Testing substitutions in a minibinder against a coral EGF-like domain-containing protein

The target is an EGF-like domain-containing protein from Scleractinia.

Target sequence, possibly one domain of the protein: MVGILNAIVFLSFSSTKVSGTEVDGSKILKRDRKDGVNYVNFVSHKFSFLDLPPLLSALVRTVGECGVTCVDNPSCFSFNCAAFLDNVHRKMSCQLLPSDKYNKSSKFSSSPTFHHYSIKSRCSSNPCMNNATCVADYDDYKYSCQCAPGYFGKDCEGDIKMFFL

Starting minibinder sequence: EEEEFSIMIKRTKNGKRVPVLRFKFGKKSYIVEASNLSILSRFLDAYLEFKGSPSSPSPSSLPELLRQVRELFSNEDDFSDEIELYEEEE

Structure prediction before any mutation:
């Protein structure tokens, strides 16, 4: 087992554990807390873009700056970040977004110049079938499926045509 | 390819906000605490660049990742800030 590493980098190391269950953001999105802890679990989607009006547009030096800005904004549910730095200023476009690629799937597409970053939710595993819209509940880590016409069931797995055959 | 990572912002006893990154490398998870946002953000960018870039060689080990991150800090920063790296228990 490898414990705390002494890195060649200028890092200082500690054997102390980082904070408890809130570090595991896969279960709980946590923002707007006055207890001083915000956290978000992101998933990167390379060469993708969600075409929504941004909450905030900025130039940043790193994807991390964009991500932290999203964590601090309780209305942010995803972000786009340019895939490449500007050669002149070494900056990239950062766009915070008020919705996600599941609820706004018609606005999500491939891009040669952007990466998209979603917040992990129950929708991340694509639970809804038959082109249903997945609606994430980030606070409770739940989801619901809005079925396309002709389909039914919790995950829209039922097909009305098969019912009559 | 999709990569998962977590950004947490926690508050110290003095009220200072400390950014924290949780990421996976190999079979293990690691936590980086940084003295400021700039340091953590550059660590995250190095991690995402090495894991996700089709044109860049991926580091084969955590020591190699840390060496590559150190080179980025050395080239971009006139004063060093500290980060703390922890391995989570499996």
């Amino acid at each position: 087992m490898v414990g705390i590493l002494n890195a060649i980098v200028f890092l200082s190391f500690s054997s102390t554990k980082v904070s408890g269950t809130e570090v595991d953001g896969s279960k709980i999105l946590k923002r707007d807390r006055k207890d001083g802890v915000n956290y978000v679990n992101f998933v990167s989607h390379k060469f993708s873009f969600l075409d929504l009006p941004p909450l905030l547009s900025a130039l940043v030096r790193t994807v991390g700056e964009c991500g932290v800005t999203c964590v601090d904004n309780p209305s942010c549910f995803s972000f786009n970040c340019a895939a490449f730095l500007d050669n002149v200023h070494r900056k990239m476009s950062c766009q915070l977004l008020p919705s996600d690629k599941y609820n706004k799937s018609s606005k999500f597409s491939s891009s040669p110049t952007f990466h998209h970053y979603s917040i992990k939710s129950r929708c991340s595993s694509n639970p809804c079938m038959n082109n249903a819209t997945c609606v994430a509940d980030y606070d409770d880590y739940k989801y619901s499926c809005q079925c396309a016409p002709g389909y039914f069931g919790k995950d829209c797995e039922g097909d009305i045509k098969m019912f009559f055959l | 390819e999709e990569e998962e990572f977590s950004i947490m912002i926690k508050r110290t006893k003095n009220g200072k906000r400390v950014p924290v990154l949780r990421f996976k490398f190999g079979k293990k998870s690691y936590i980086v605490e940084a003295s400021n946002l700039s340091i953590l953000s550059r660590f995250l960018d190095a991690y995402l660049e090495f894991k996700g870039s089709p044109s860049s060689p991926s580091p084969s080990s955590l020591p190699e990742l840390l060496r590559q991150v150190r080179e980025l800090f050395s080239n971009e920063d006139d004063f060093s800030d500290e980060i703390e790296l922890y391995e989570e228990e499996e």

All structures and binding outcomes described here are computed predictions, not measurements.

Variant 1. The starting design is the first template, and the substitution is Asp45 to Leu, in the binder's first helix. Asp45 lies against target Thr62 and Val63 and hydrogen bonds to the backbone of Val63 and Gly64. If leucine is introduced, the predicted verdict for binding is impairment, so the template stays. The variant cannot be placed reliably on the target. Target Val63 and Gly64 begin a helix, where exposed backbone NH groups typically welcome a carboxylate, and leucine cannot accept their hydrogen bonds. Its greater bulk may also fit poorly.

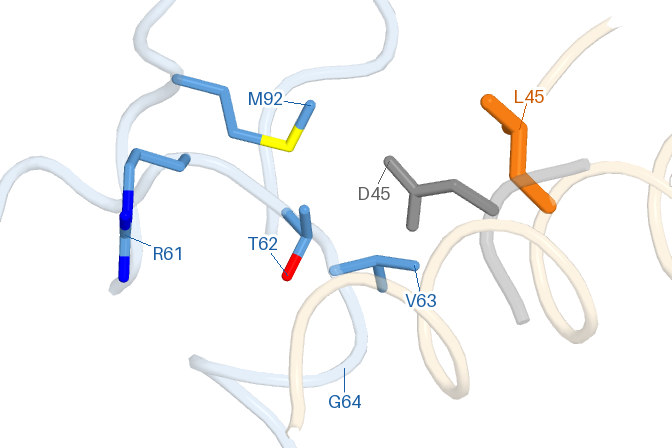
Binder Asp45 to Leu, with the old side chain in gray, the new one in orange, and target residues including Thr62, Val63 and Gly64 in blue. These views use one predicted model apiece and draw its polar contacts as dashes; the description keeps to bonds found in a majority of the models.

Variant 2. Leu62 to Glu, in the binder's second helix, comes with Glu88 to Arg, in a loop. Neither original residue has a steady contact with the target. The variant is predicted to perform worse than the template and is dropped. No dependable bound structure emerges. A charge in place of leucine might disturb the binder's own fold, but the effects of the two substitutions cannot be separated.

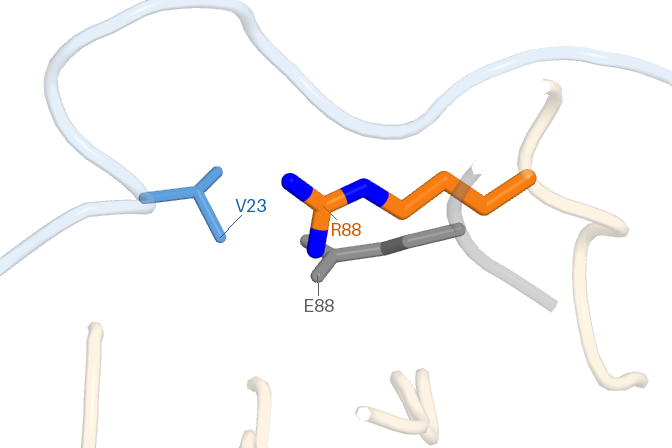
Binder Glu88 to Arg near target Val23, with the variant laid onto the template's pose.

Variant 3. Lys28 to Gly, in the binder's third strand, is paired with Glu82 to Arg, in a loop. Again, neither original residue touches the target consistently. The binder bearing both is expected to engage the target about as tightly as the template does, and neither is kept. Binder Arg82 now rests on target Phe10, and binder Arg70 on target Leu11. These contacts with a target loop appear to bring no net benefit.

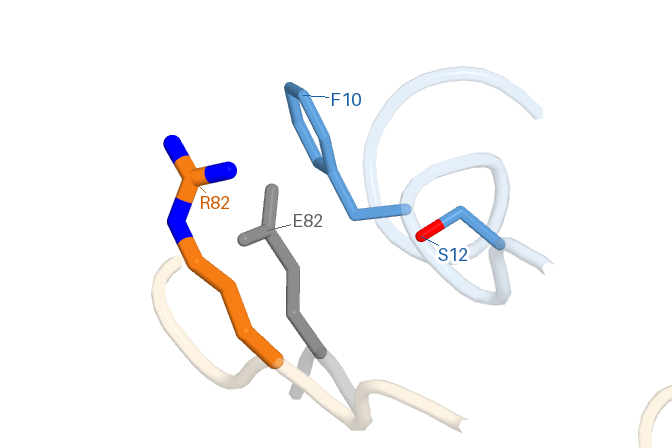
Binder Glu82 to Arg, with target Phe10 and Ser12.

Variant 4. Phe5 to Trp changes the binder's first strand. Phe5 pairs its backbone with that of target Phe42 and sets its ring against target Phe42 and Tyr117. Computed binding after the substitution is worse than that of the template, so Phe5 stays. The variant has no trustworthy bound arrangement. Tryptophan is still aromatic, but its larger double ring may not fit without pushing the paired strands apart.

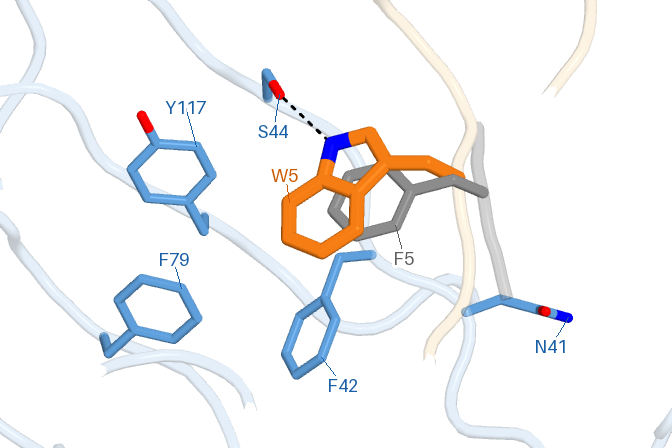
Binder Phe5 to Trp, with target residues including Phe42, Ser44 and Tyr117.

Variant 5. Leu44 to Ser replaces a residue in the binder's first helix that only grazes target Gly64. The substitution is expected to weaken the complex greatly and is discarded. The binder's position on the target becomes uncertain. So faint a contact does not explain the size of the loss. Leucine may help hold the helix against the rest of the binder, a hydrophobic role that a small polar serine would fill badly.

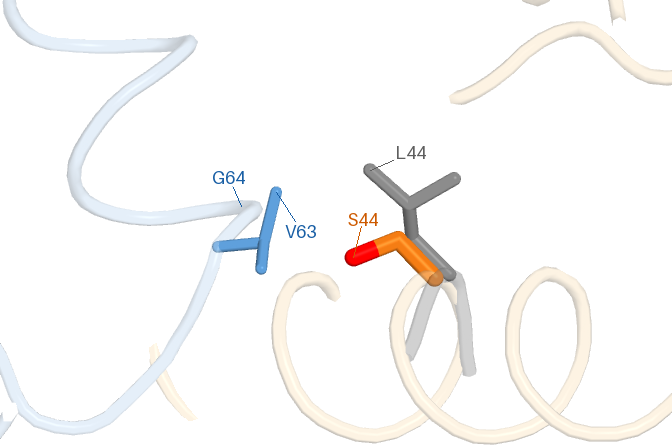
Binder Leu44 to Ser, with target Val63 and Gly64.

Variant 6. Ser6 to Ala removes a hydroxyl from the binder's first strand, where serine touches and hydrogen bonds to target Asn41. The substitution raises predicted affinity, and this variant becomes the template. Ala6 still touches Asn41, without the hydrogen bond. Elsewhere, binder Ile7 loses contact with target Val68, and binder Ser41 loses its bond to the backbone of target Glu65. These losses do not explain a gain. One possibility is that serine's hydrogen bond fails to repay the cost of taking its hydroxyl out of water.

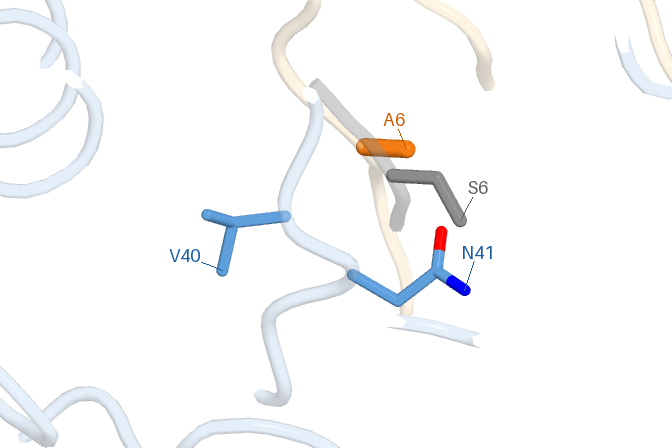
Binder Ser6 to Ala, with target Val40 and Asn41.

Variant 7. Ile31 to Leu alters the binder's third strand at a position with no steady target contact in this template. With leucine introduced, the computed verdict is essentially no change, and Ile31 stays. Leu31 reaches target Val23, while binder Arg11 settles against target Gly36. Exchanging similar hydrophobic side chains at the margin of the interface probably matters little.

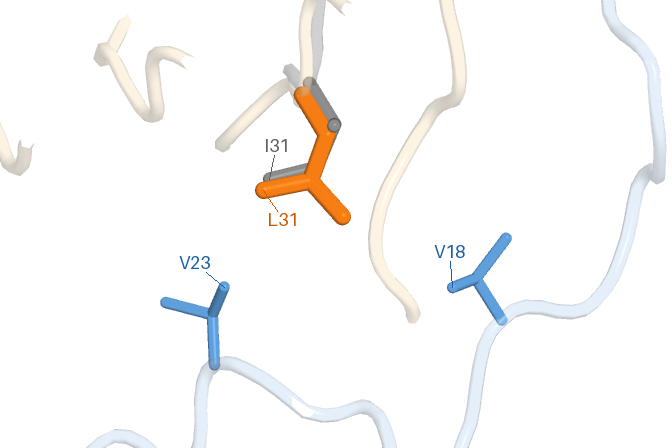
Binder Ile31 to Leu, with target Val18 and Val23.

Variant 8. Glu3 to Ile falls in the binder's first strand, where Glu3 hydrogen bonds through its backbone to target Ser44. Against the target, the variant is predicted to perform on par with the template, and it is set aside. Ile3 keeps the same bonds, and binder Arg11 gains backbone pairing and packing with target Gly36. Because position 3 holds the target through its main chain, it can plausibly accept quite different side chains.

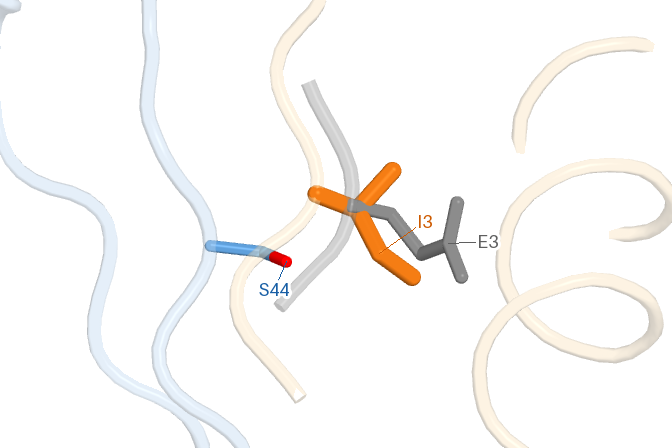
Binder Glu3 to Ile, with target Ser44.

Variant 9. Ala6 to Leu enlarges the binder side chain that touches target Asn41. The binder bearing Leu6 is modelled as engaging the target more tightly than the template does, and it becomes the new template. Leucine spans target Tyr39 and Asn41. Binder Glu4 also gains contact and a hydrogen bond with Asn41, and binder Ser41 recovers its bond to the backbone of target Glu65. The longer nonpolar side chain likely covers more of the target strand, where the tyrosine ring offers a suitable surface.

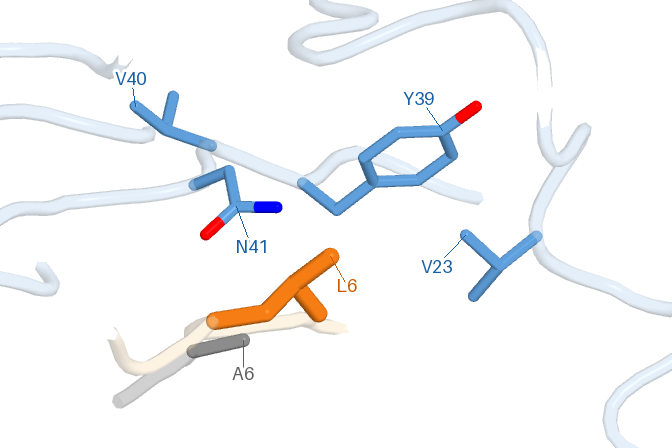
Binder Ala6 to Leu, with target Val23, Tyr39, Val40 and Asn41.

Variant 10. Arg11 to His, in the binder's first strand, accompanies Tyr86 to Val, in its fourth. In this template, Arg11 only brushes target Gly36, and Tyr86 only brushes target Val18. Predicted binding after both substitutions is on par with that of the template, so neither is carried forward. His11 lies against Gly36 and pairs with its backbone, while Val86 meets target Phe10. These peripheral contacts may be interchangeable, though opposing effects could also cancel.

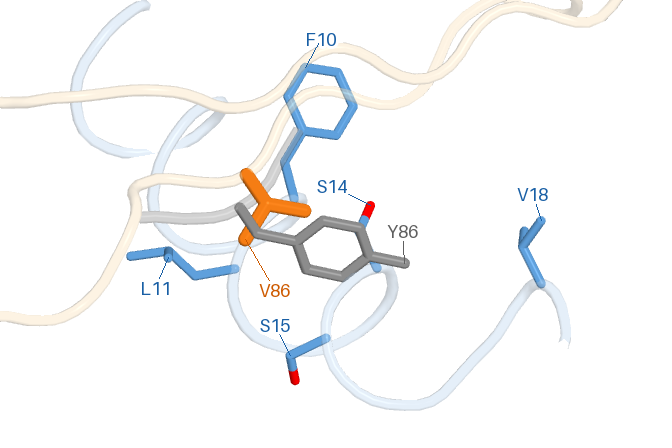
Binder Tyr86 to Val, with target residues including Phe10, Ser14 and Val18.

Variant 11. Ser55 to Pro affects a binder loop residue with no lasting target contact. The substitution is expected to leave the strength of the complex about the same, and it is not kept. Pro55 makes no steady contact either, although the backbone of binder Leu48 gains a hydrogen bond to target Lys46, and binder Tyr86 meets target Ser14. Proline can stiffen a loop, but any stiffening here seems unimportant for binding.

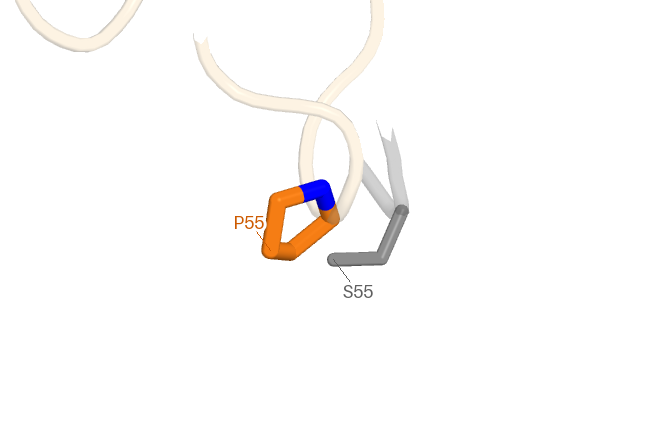
Binder Ser55 to Pro, with no target residue close enough to be drawn.

Variant 12. Asp45 to Ala shortens a side chain in the binder's first helix that now touches target Thr62 and hydrogen bonds to the backbone of target Val63. The substitution keeps predicted affinity roughly unchanged, and Asp45 stays. Alanine loses the bond and only skims those two residues. This refines the reading of variant 1: the hydrogen bond appears dispensable, at least in this template, so leucine's bulk is the likelier problem there.

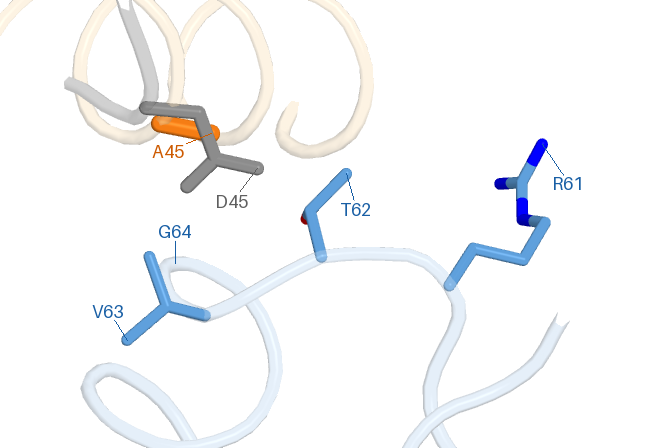
Binder Asp45 to Ala, with target Arg61, Thr62, Val63 and Gly64.

Variant 13. Phe5 to Leu removes the binder ring that rests on target Phe42 and Tyr117. If leucine takes its place, the predicted verdict is severe impairment, so the template stands. No reliable complex is obtained. Together with the tryptophan result, this suggests that the site needs more than hydrophobicity: it seems to favor a flat aromatic ring of phenylalanine's size.

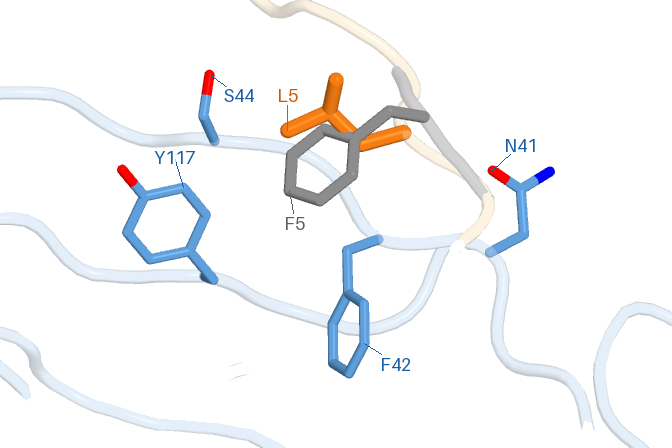
Binder Phe5 to Leu, with target Asn41, Phe42, Ser44 and Tyr117.

Variant 14. Glu3 to Ile is combined with Ser41 to Gly. Binder Glu3 bonds through its backbone to target Ser44. Binder Ser41, in the first helix, touches target Thr62 and Gly64 and hydrogen bonds to Thr62 and the backbone of Glu65. The variant is predicted to perform better than the template, and both substitutions are carried forward. Ile3 preserves the backbone bonds, while Gly41 hardly reaches Thr62 and Gly64. Binder Glu2 loses its hydrogen bond to target His45, and binder Glu4 loses its contacts with target Asn41, so the contacts do not account for the gain. Glycine may let the helix sit more comfortably. Ile3 alone is neutral on an earlier template, but Gly41 is never tested alone, so the credit belongs to the pair.

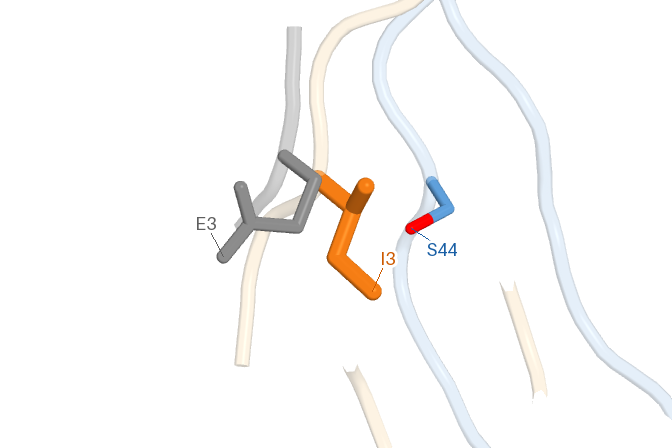
Binder Glu3 to Ile, with target Ser44.

Variant 15. Ile9 to Met is paired with Asp45 to Tyr. Binder Ile9, in the first strand, pairs with the backbone of target Asn38 and touches target Val68, while binder Asp45 meets target Thr62 and bonds to the backbone of Val63. The binder bearing both is expected to engage the target less tightly than the template does, and it is dropped. Met9 retains isoleucine's contacts, Tyr45 only grazes Val63, and binder Glu49 gains a salt bridge to target Lys46. A poor fit for bulky tyrosine would agree with the leucine and alanine results at position 45, but the more flexible methionine may also contribute.

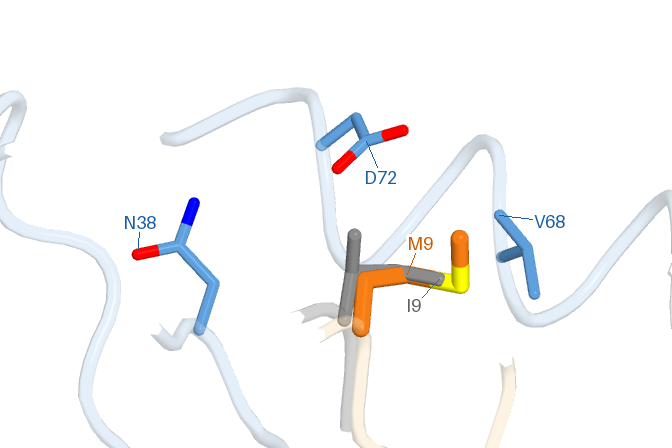
Binder Ile9 to Met, with target Asn38, Val68 and Asp72.

Variant 16. Leu6 to Ala trims the binder side chain lying across target Tyr39 and Asn41. Computed binding after the substitution is worse than that of the template, so Leu6 stays. Alanine still touches both residues, and new contacts join binder Ile9 to target Val71 and binder Asp45 to target Val63. The contacts alone do not explain the loss. Leucine probably buries more surface against the same partners, consistent with variant 9.

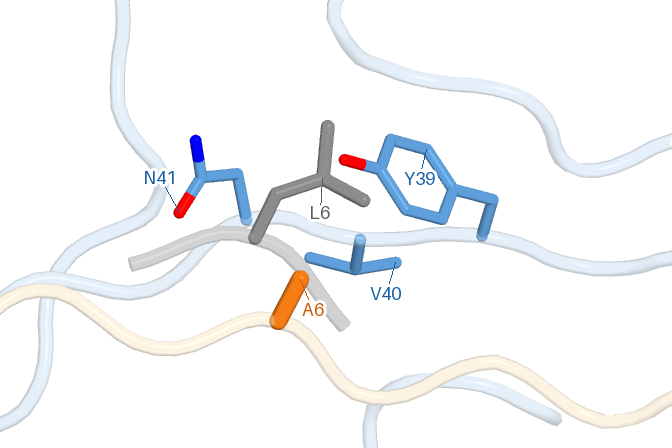
Binder Leu6 to Ala, with target Tyr39, Val40 and Asn41.

The best design overall is variant 14, which differs from the start by Glu3 to Ile, Ser6 to Leu and Ser41 to Gly. Its predicted binding is far better than that of the starting design, and its interface is modelled with confidence.

Final sequence: EEIEFLIMIKRTKNGKRVPVLRFKFGKKSYIVEASNLSILGRFLDAYLEFKGSPSSPSPSSLPELLRQVRELFSNEDDFSDEIELYEEEE

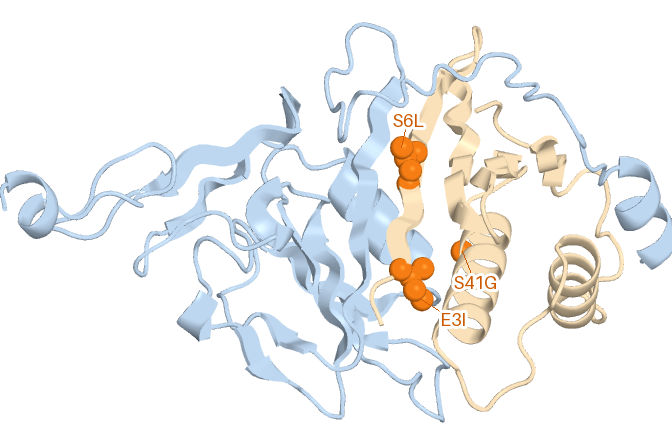
The whole final complex, with the target in pale blue, the binder in pale orange, and the side chains that differ from the start as orange spheres.

The predictions favor a binder whose first strand pairs with the target from Gly36 to Ser44, through the backbones of binder positions 3, 5, 7, 9 and 11. Position 5 prefers phenylalanine to both tryptophan and leucine against target Phe42 and Tyr117. Position 6 favors a sizeable nonpolar side chain over target Tyr39 and Asn41, with leucine ahead of alanine and alanine ahead of serine. Binder Ile7, Met8 and Ile9 add hydrophobic contacts, and binder Glu4 and Arg17 form salt bridges to target Lys120 and Asp72, though none of these is tested alone.

The binder's first helix covers target Thr62, Val63, Glu65 and Val68 using Leu37, Leu44, Asp45 and Leu48. Here the predictions favor leucine at position 44, a small residue such as aspartate or alanine at 45, and glycine at 41 in company with Ile3. They argue against resizing Phe5, putting a small polar residue at 44 or adding bulk at 45, and they give little reward for extra contacts at the margins of the interface.